# Side-chain recognition in a minibinder for a ribosome hibernation-promoting factor

The target is a ribosome hibernation-promoting factor of the HPF/YfiA family, from an unclassified Spiroplasma.

Target sequence: MQFVIRGKNIEVTEAIRERIINSLEKISKYKIINLDDTIHVEVRTYKENLSRVRVVLDLKGKSNHLHAEGQHIDLYVAIDEVRHKLEEQLRRMKDRWIPRGKEKFTKVEFPVDLTLDEDI

Starting binder sequence: SFINTLKLMLRLSRVALERLEKKDQSDPEIRRNIKNGRRIIREGKEAIAKGDEGAIKEIYQEVQDQDNTDDDDFQALQFYMWVALTIYLNQ

In silico complex, binder last:
């Protein structure tokens, strides 16, 4: 799995980068994750005690995208929150018989109705 | 897949703009964010459609540098635009 990481109002040090990778790489245990799949990660701080993490996981072979965000006063807790939310979504894709039995992709993958979007 | 991913990220930026446009526009910061968000999306879509890498890199730098608001919808707009431009520039 490939990582693209940026910081907003925070320097993404090697320690922070390693913690992001070590936590989020654990989702690679799910078989639908491929080596060339990409996760885009933004870490942001507002004040010295509040952090937000946003991610987009690009499942290239599935033409699918998973989104998650977490917010916490501890950056590493926010990263773990995002990992748990991704794992929940990945479990739902694996357990397709439980939700509706026909779709791997749920509405949580696309947070809004896309009928109003304009093409490029 | 690359084009579909790119289109989706642009759609998500536009959704964030729509949420921002529903906020109380008597607030000058909200109006400024709407104006900037509309411009960022318009210019990003035009640059991608034309294959204008110079314009793409300018918008990419802008969404990296701008961070003078705590508005969650404007931040989401910039985040999805950043993902779109990253995908374009790395392909």
């Amino acid at each position: 799995m490939q990582f693209v990481i940026r910081g907003k109002n925070i320097e993404v040090t090697e320690a922070i980068r390693e913690r992001i990778i070590n936590s989020l790489e654990k989702i690679s245990k799910y078989k639908i994750i491929n080596l060339d799949d990409t996760i885009h990660v933004e870490v942001r701080t507002y004040k010295e005690n509040l952090s937000r993490v946003r991610v987009v996981l690009d499942l290239k072979g599935k033409s699918n995208h998973l989104h998650a965000e977490g917010q916490h006063i501890d950056l590493y807790v926010a990263i773990d929150e995002v990992r748990h939310k991704l794992e929940e979504q990945l479990r739902r894709m694996k357990d397709r018989w439980i939700p509706r039995g026909k779709e791997k992709f749920t509405k949580v993958e696309f947070p809004v109705d896309l009928t109003l979007d304009e093409d490029i | 897949s690359f084009i579909n991913t790119l289109k989706l990220m642009l759609r998500l930026s536009r959704v964030a703009l729509e949420r921002l446009e529903k906020k109380d526009q008597s607030d000058p910061e909200i109006r400024r964010n709407i104006k900037n968000g509309r411009r960022i999306i318009r210019e990003g879509k035009e640059a991608i459609a034309k294959g204008d890498e110079g314009a793409i890199k300018e918008i990419y730098q802008e969404v990296q540098d701008q961070d003078n608001t705590d508005d969650d919808d404007f931040q989401a707009l910039q985040f999805y635009m950043w993902v779109a431009l990253t995908i374009y520039l790395n392909q």

All structures and binding changes described here are computed predictions rather than measurements.

## 1. Positions 63 and 64

Tryptophan in place of both Val63 and Gln64, in binder helix 3, gives a far poorer predicted binder. Originally, the Val63 backbone hydrogen-bonds to target Lys8, and Gln64 to target Arg6. Trp63 finds no steady partner, while Trp64 takes over the backbone bond and lies against both residues without bonding to Arg6. Two bulky rings may suit this polar patch badly. The start remains the running best.

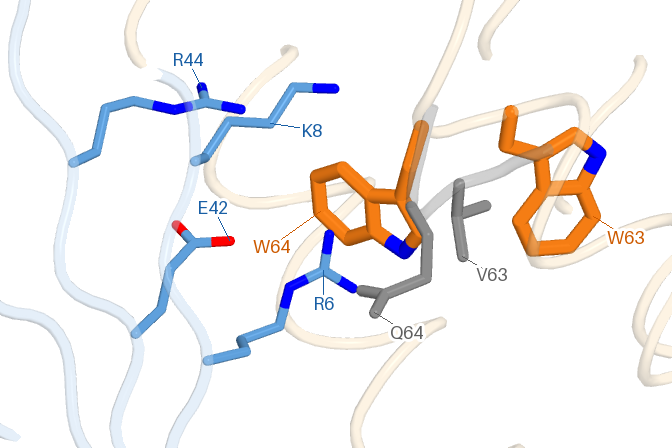
Tryptophan in place of Val63 and Gln64, with old side chains gray, new ones orange, and target Arg6, Lys8, Glu42 and Arg44 blue. The close-ups each come from a single predicted structure, whose polar contacts are dashed; some don't hold up in repeat predictions, and the text doesn't count them.

## 2. Position 12

Lysine in place of Leu12, in helix 1, comes out ahead in the prediction and is carried forward. Leucine only grazes target His67, whereas lysine rests against target His65, which binder Thr5 releases. A flexible chain with a polar tip plausibly suits these histidines better.

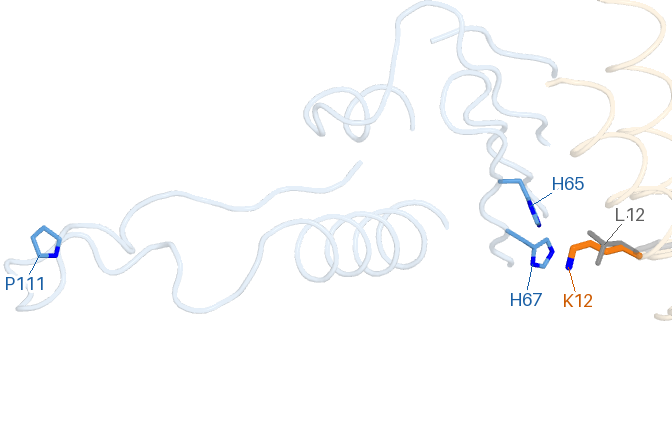
Lysine in place of Leu12, with target His65, His67 and Pro111.

## 3. Position 82

Threonine in place of Trp82, in helix 4, is predicted to destabilize the complex severely. The tryptophan covers Val4, Arg6, His40 and Val41 on the target's strands, and without it the binder cannot be placed reliably. Threonine is probably too small to span that surface.

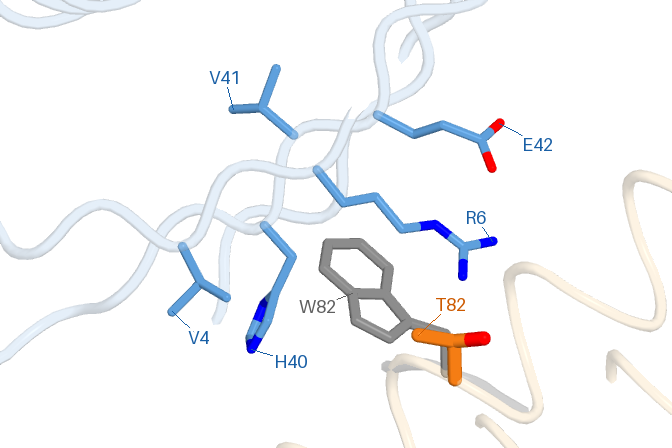
Threonine in place of Trp82, laid onto the earlier pose, with target Val4, Arg6, His40 and Val41.

## 4. Positions 78 and 82

With serine in place of Gln78 and phenylalanine in place of Trp82, the design is predicted to bind more weakly than the running best. Serine hydrogen-bonds to target Arg6, which glutamine hardly reaches. Phenylalanine keeps target Val4 and Arg6 but gives up His40 and Val41. The smaller ring is a plausible cause, although neither mutation is isolated.

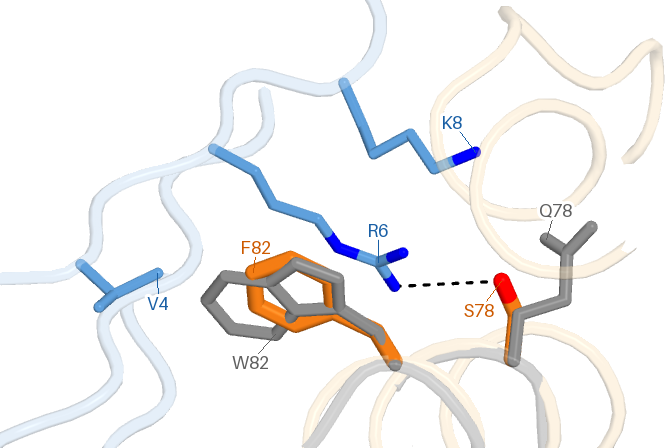
Serine in place of Gln78 and phenylalanine in place of Trp82, with target Val4, Arg6 and Lys8 and the old binder laid onto the new pose.

## 5. Positions 65 and 78

Arginine in place of Asp65, in a loop, and glutamate in place of Gln78, in helix 4, are together predicted to stabilize the complex. Both enter the running best. Glu78 turns a marginal contact with target Lys8 into a salt bridge, while position 65 keeps its backbone bond to that lysine. The new charge pair may help, but the arginine could also contribute.

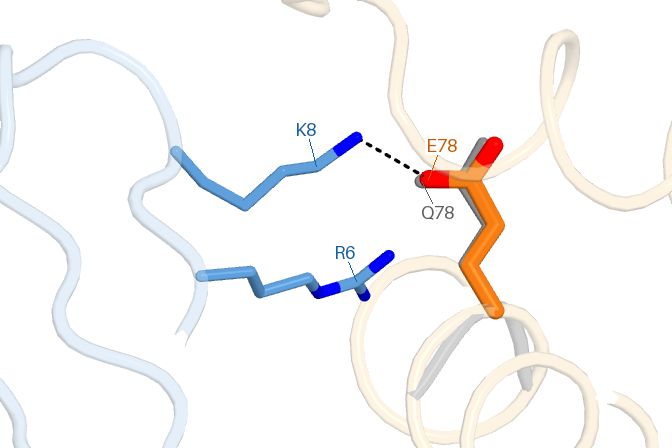
Glutamate in place of Gln78, with target Arg6 and Lys8 and the old binder laid onto the new pose.

## 6. Positions 75 and 83

Alanine in place of Gln75 and serine in place of Val83, both in helix 4, leave the design far behind in the prediction. Gln75 lies along target Arg44 and Tyr46 and hydrogen-bonds to the tyrosine; alanine reaches only Arg44. Ser83 trades valine's packing against target His40 and Val56 for a hydrogen bond to His40. Lost surface coverage at either position could explain the result.

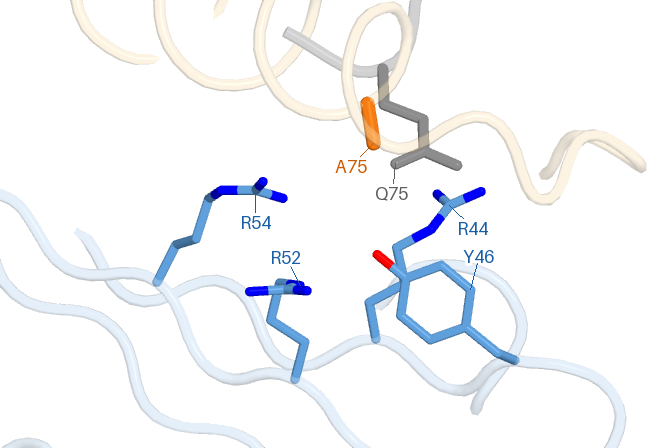
Alanine in place of Gln75, with target Arg44, Tyr46, Arg52 and Arg54.

## 7. Positions 78 and 80

Serine in place of Glu78 and valine in place of Tyr80 make a better predicted binder, which becomes the running best. Position 78 exchanges its salt bridge with target Lys8 for a hydrogen bond to Arg6. Valine only skims target His67, against which tyrosine both packs and hydrogen-bonds. These local changes do not explain the gain. The binder also shifts, bringing its Asn4 to target Ser63 and its Thr5 to target Asp58, so the benefit may lie in the overall fit.

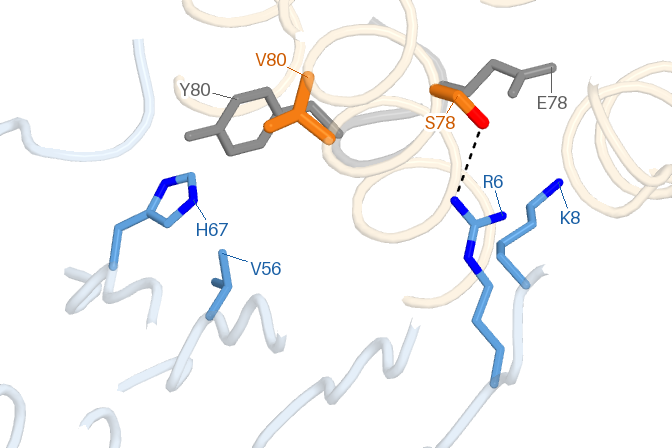
Serine in place of Glu78 and valine in place of Tyr80, with target Arg6, Lys8, Val56 and His67.

## 8. Positions 12 and 66

Leucine in place of Lys12, with isoleucine in place of Gln66, is predicted to weaken binding. In the running best, Lys12 now touches target His65 and Ile120, hydrogen-bonds to His67, and forms salt bridges with Asp117 and Asp119. Binder Gln66 bonds to the backbone of target Asn9. Neither hydrocarbon side chain can supply these polar interactions or finds a lasting contact, and the binder shifts.

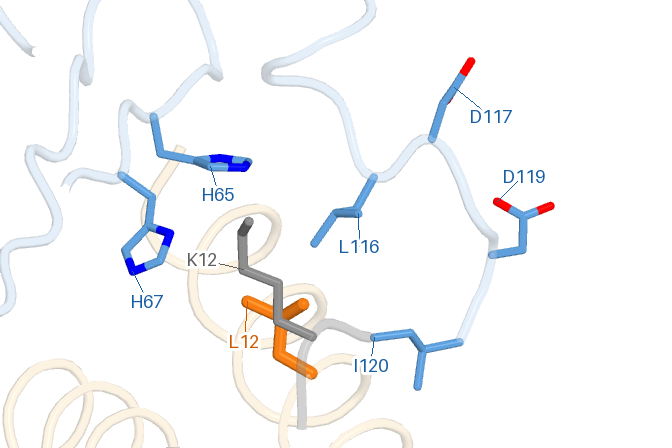
Leucine in place of Lys12, with target His65, His67, Asp117 and Asp119.

## 9. Position 79

Tyrosine in place of Phe79, in helix 4, yields a much poorer predicted binder. Phenylalanine sits among target Glu42, Arg54, Val55, Val56 and His67. Tyrosine keeps all but His67 and adds hydrogen bonds to the target backbone at His40 and Val56. However, binder Gln64 loses its bond to target Lys8, and Gln75 its bond to target Arg54. Accommodating the hydroxyl seems to cost more than its bonds repay.

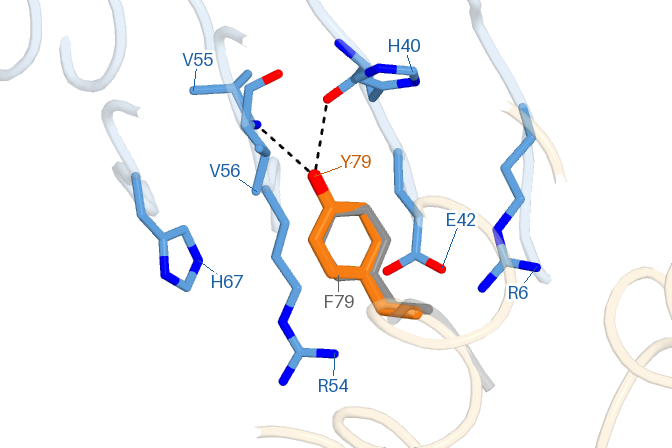
Tyrosine in place of Phe79, with target His40, Glu42, Arg54, Val56 and His67.

## 10. Positions 67 and 72

Leucine in place of Asp67 and threonine in place of Asp72 are predicted to destabilize the complex greatly. Asp67, in the loop, pairs with target Lys8 and Arg44; Asp72, in helix 4, pairs with target Arg52. With both charges gone, the binder's placement becomes uncertain. Charge complementarity probably matters here, though each mutation's share is unknown.

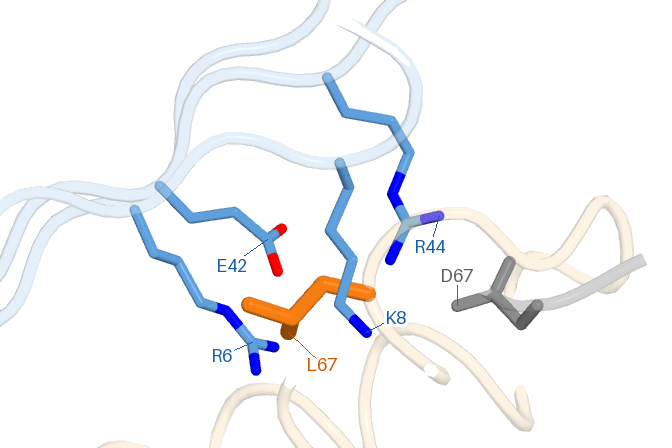
Leucine in place of Asp67, laid onto the earlier pose, with target Arg6, Lys8, Glu42 and Arg44.

## 11. Position 70

Isoleucine in place of Asp70 leaves predicted binding about level, so the running best stands. This loop aspartate only brushes target Tyr46, while isoleucine makes a backbone hydrogen bond to it. Binder Gln75 meanwhile swaps its bond to Tyr46 for one to target Arg52, and the gains and losses may cancel.

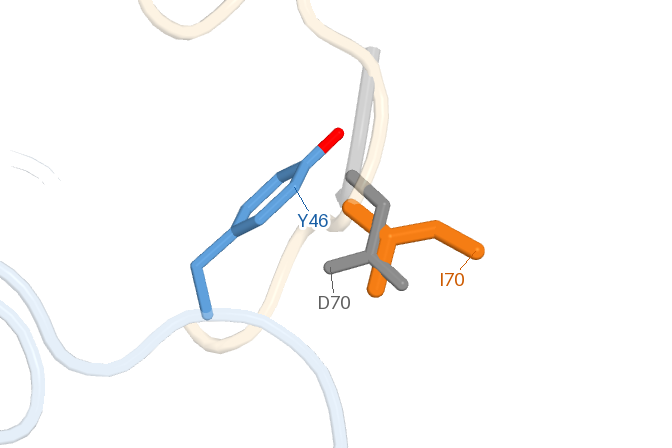
Isoleucine in place of Asp70, with target Tyr46.

## 12. Position 78

Leucine in place of Ser78 comes out behind in the prediction. Serine's hydrogen bond to target Arg6 gives way to glancing contact with Arg6 and Lys8, and binder Gln64 loses its bonds to both. Despite new bonds elsewhere, a nonpolar side chain appears ill suited to this basic patch.

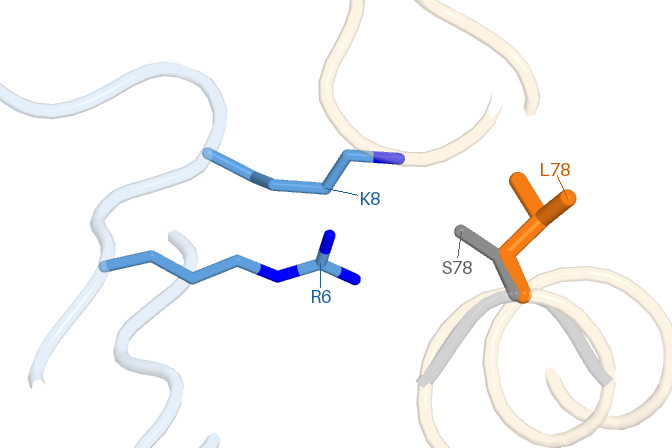
Leucine in place of Ser78, with target Arg6 and Lys8.

## 13. Position 79

With tryptophan in place of Phe79, the design is predicted to bind far more weakly. The larger ring reaches target His40 and Val41 but leaves His67, while binder helix 1 loses contacts with target Ser63, Val56 and His65. Together with the tyrosine result, this suggests a site closely sized to phenylalanine.

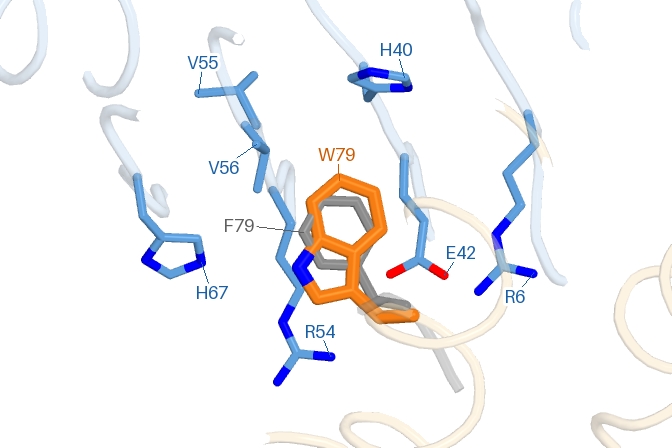
Tryptophan in place of Phe79, with target His40, Glu42, Arg54, Val56 and His67.

## 14. Positions 12 and 66

Leucine in place of Lys12, paired with asparagine in place of Gln66, makes a far poorer predicted binder. Asparagine preserves the bond to the backbone of target Asn9. The binder shifts, and leucine meets target Phe110 and Leu116 instead of lysine's histidine and aspartate partners. This points toward position 12, without isolating it.

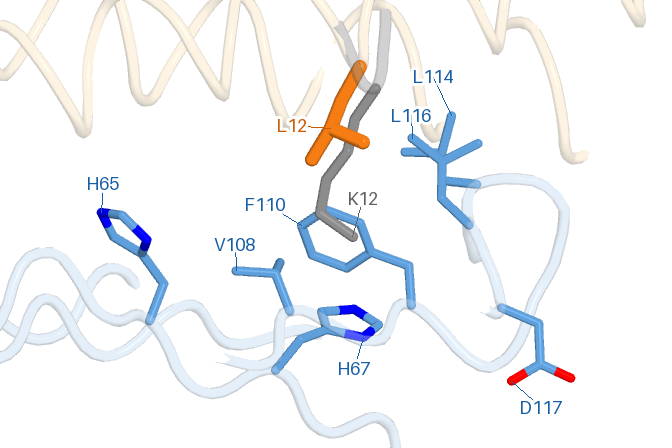
Leucine in place of Lys12, with target His65, His67, Phe110, Leu116 and Asp117.

## 15. Positions 12 and 64

Isoleucine in place of Lys12, with glutamate in place of Gln64, falls far behind in the prediction. Glu64 forms salt bridges with target Arg6 and Lys8, where glutamine makes hydrogen bonds, but Ile12 holds none of lysine's contacts. The binder shifts, putting its Asp67 near the like-charged target Glu42. The new charge pairs apparently cannot offset these changes.

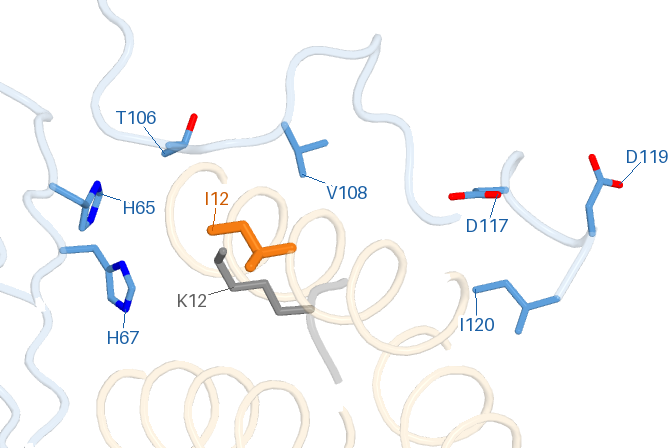
Isoleucine in place of Lys12, with target His65, His67, Asp117 and Asp119.

## 16. Position 70

Asparagine in place of Asp70 makes no appreciable difference to predicted binding and is not kept. Both residues have only faint contact with target Tyr46. As with isoleucine, the charge here seems dispensable.

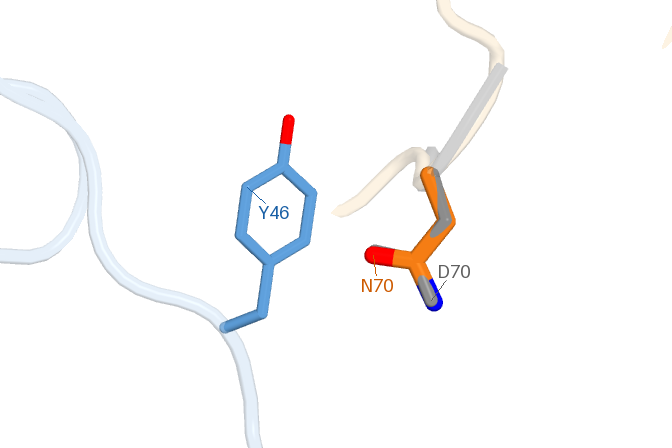
Asparagine in place of Asp70, with target Tyr46.

## What the predictions favor

The best design overall comes from trial 7 and is a far better predicted binder than the start, with a confidently modelled interface. It carries lysine in place of Leu12, arginine in place of Asp65, serine in place of Gln78 and valine in place of Tyr80.

Final binder sequence: SFINTLKLMLRKSRVALERLEKKDQSDPEIRRNIKNGRRIIREGKEAIAKGDEGAIKEIYQEVQRQDNTDDDDFQALSFVMWVALTIYLNQ

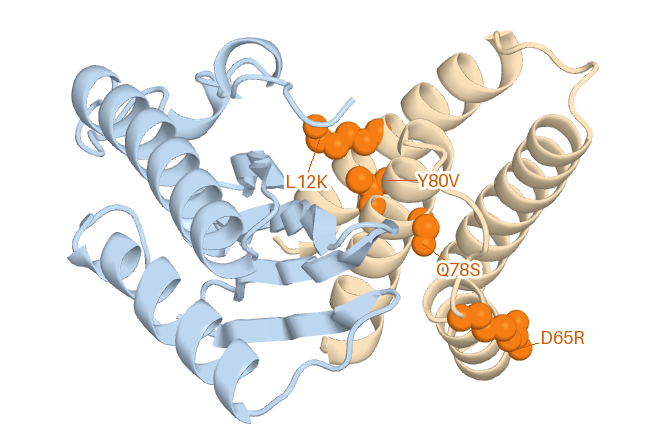
The final complex, with the target pale blue, the binder pale orange and side chains that differ from the start as orange spheres.

The predictions favor two aromatic anchors on binder helix 4, set against the target's strands: phenylalanine at 79 over target Glu42 and Arg54 to Val56, and tryptophan at 82 across target Val4, Arg6, His40 and Val41. Binder Gln75 and Val83, tested only together, extend that surface.

Around this core, they favor polar complementarity. Lysine at 12 meets target His65, His67, Asp117 and Asp119. Aspartates at 67 and 72, also tested as a pair, answer target Lys8, Arg44 and Arg52. A polar residue such as serine suits position 78 beside target Arg6, while position 70 tolerates both replacements tried.

The predictions argue against enlarging binder Phe79, shrinking Trp82, placing tryptophans at both 63 and 64, neutralizing both 67 and 72, or putting hydrophobic side chains at 12 or 78. An added hydrogen bond or salt bridge is no assurance of tighter predicted binding when contacts elsewhere are lost.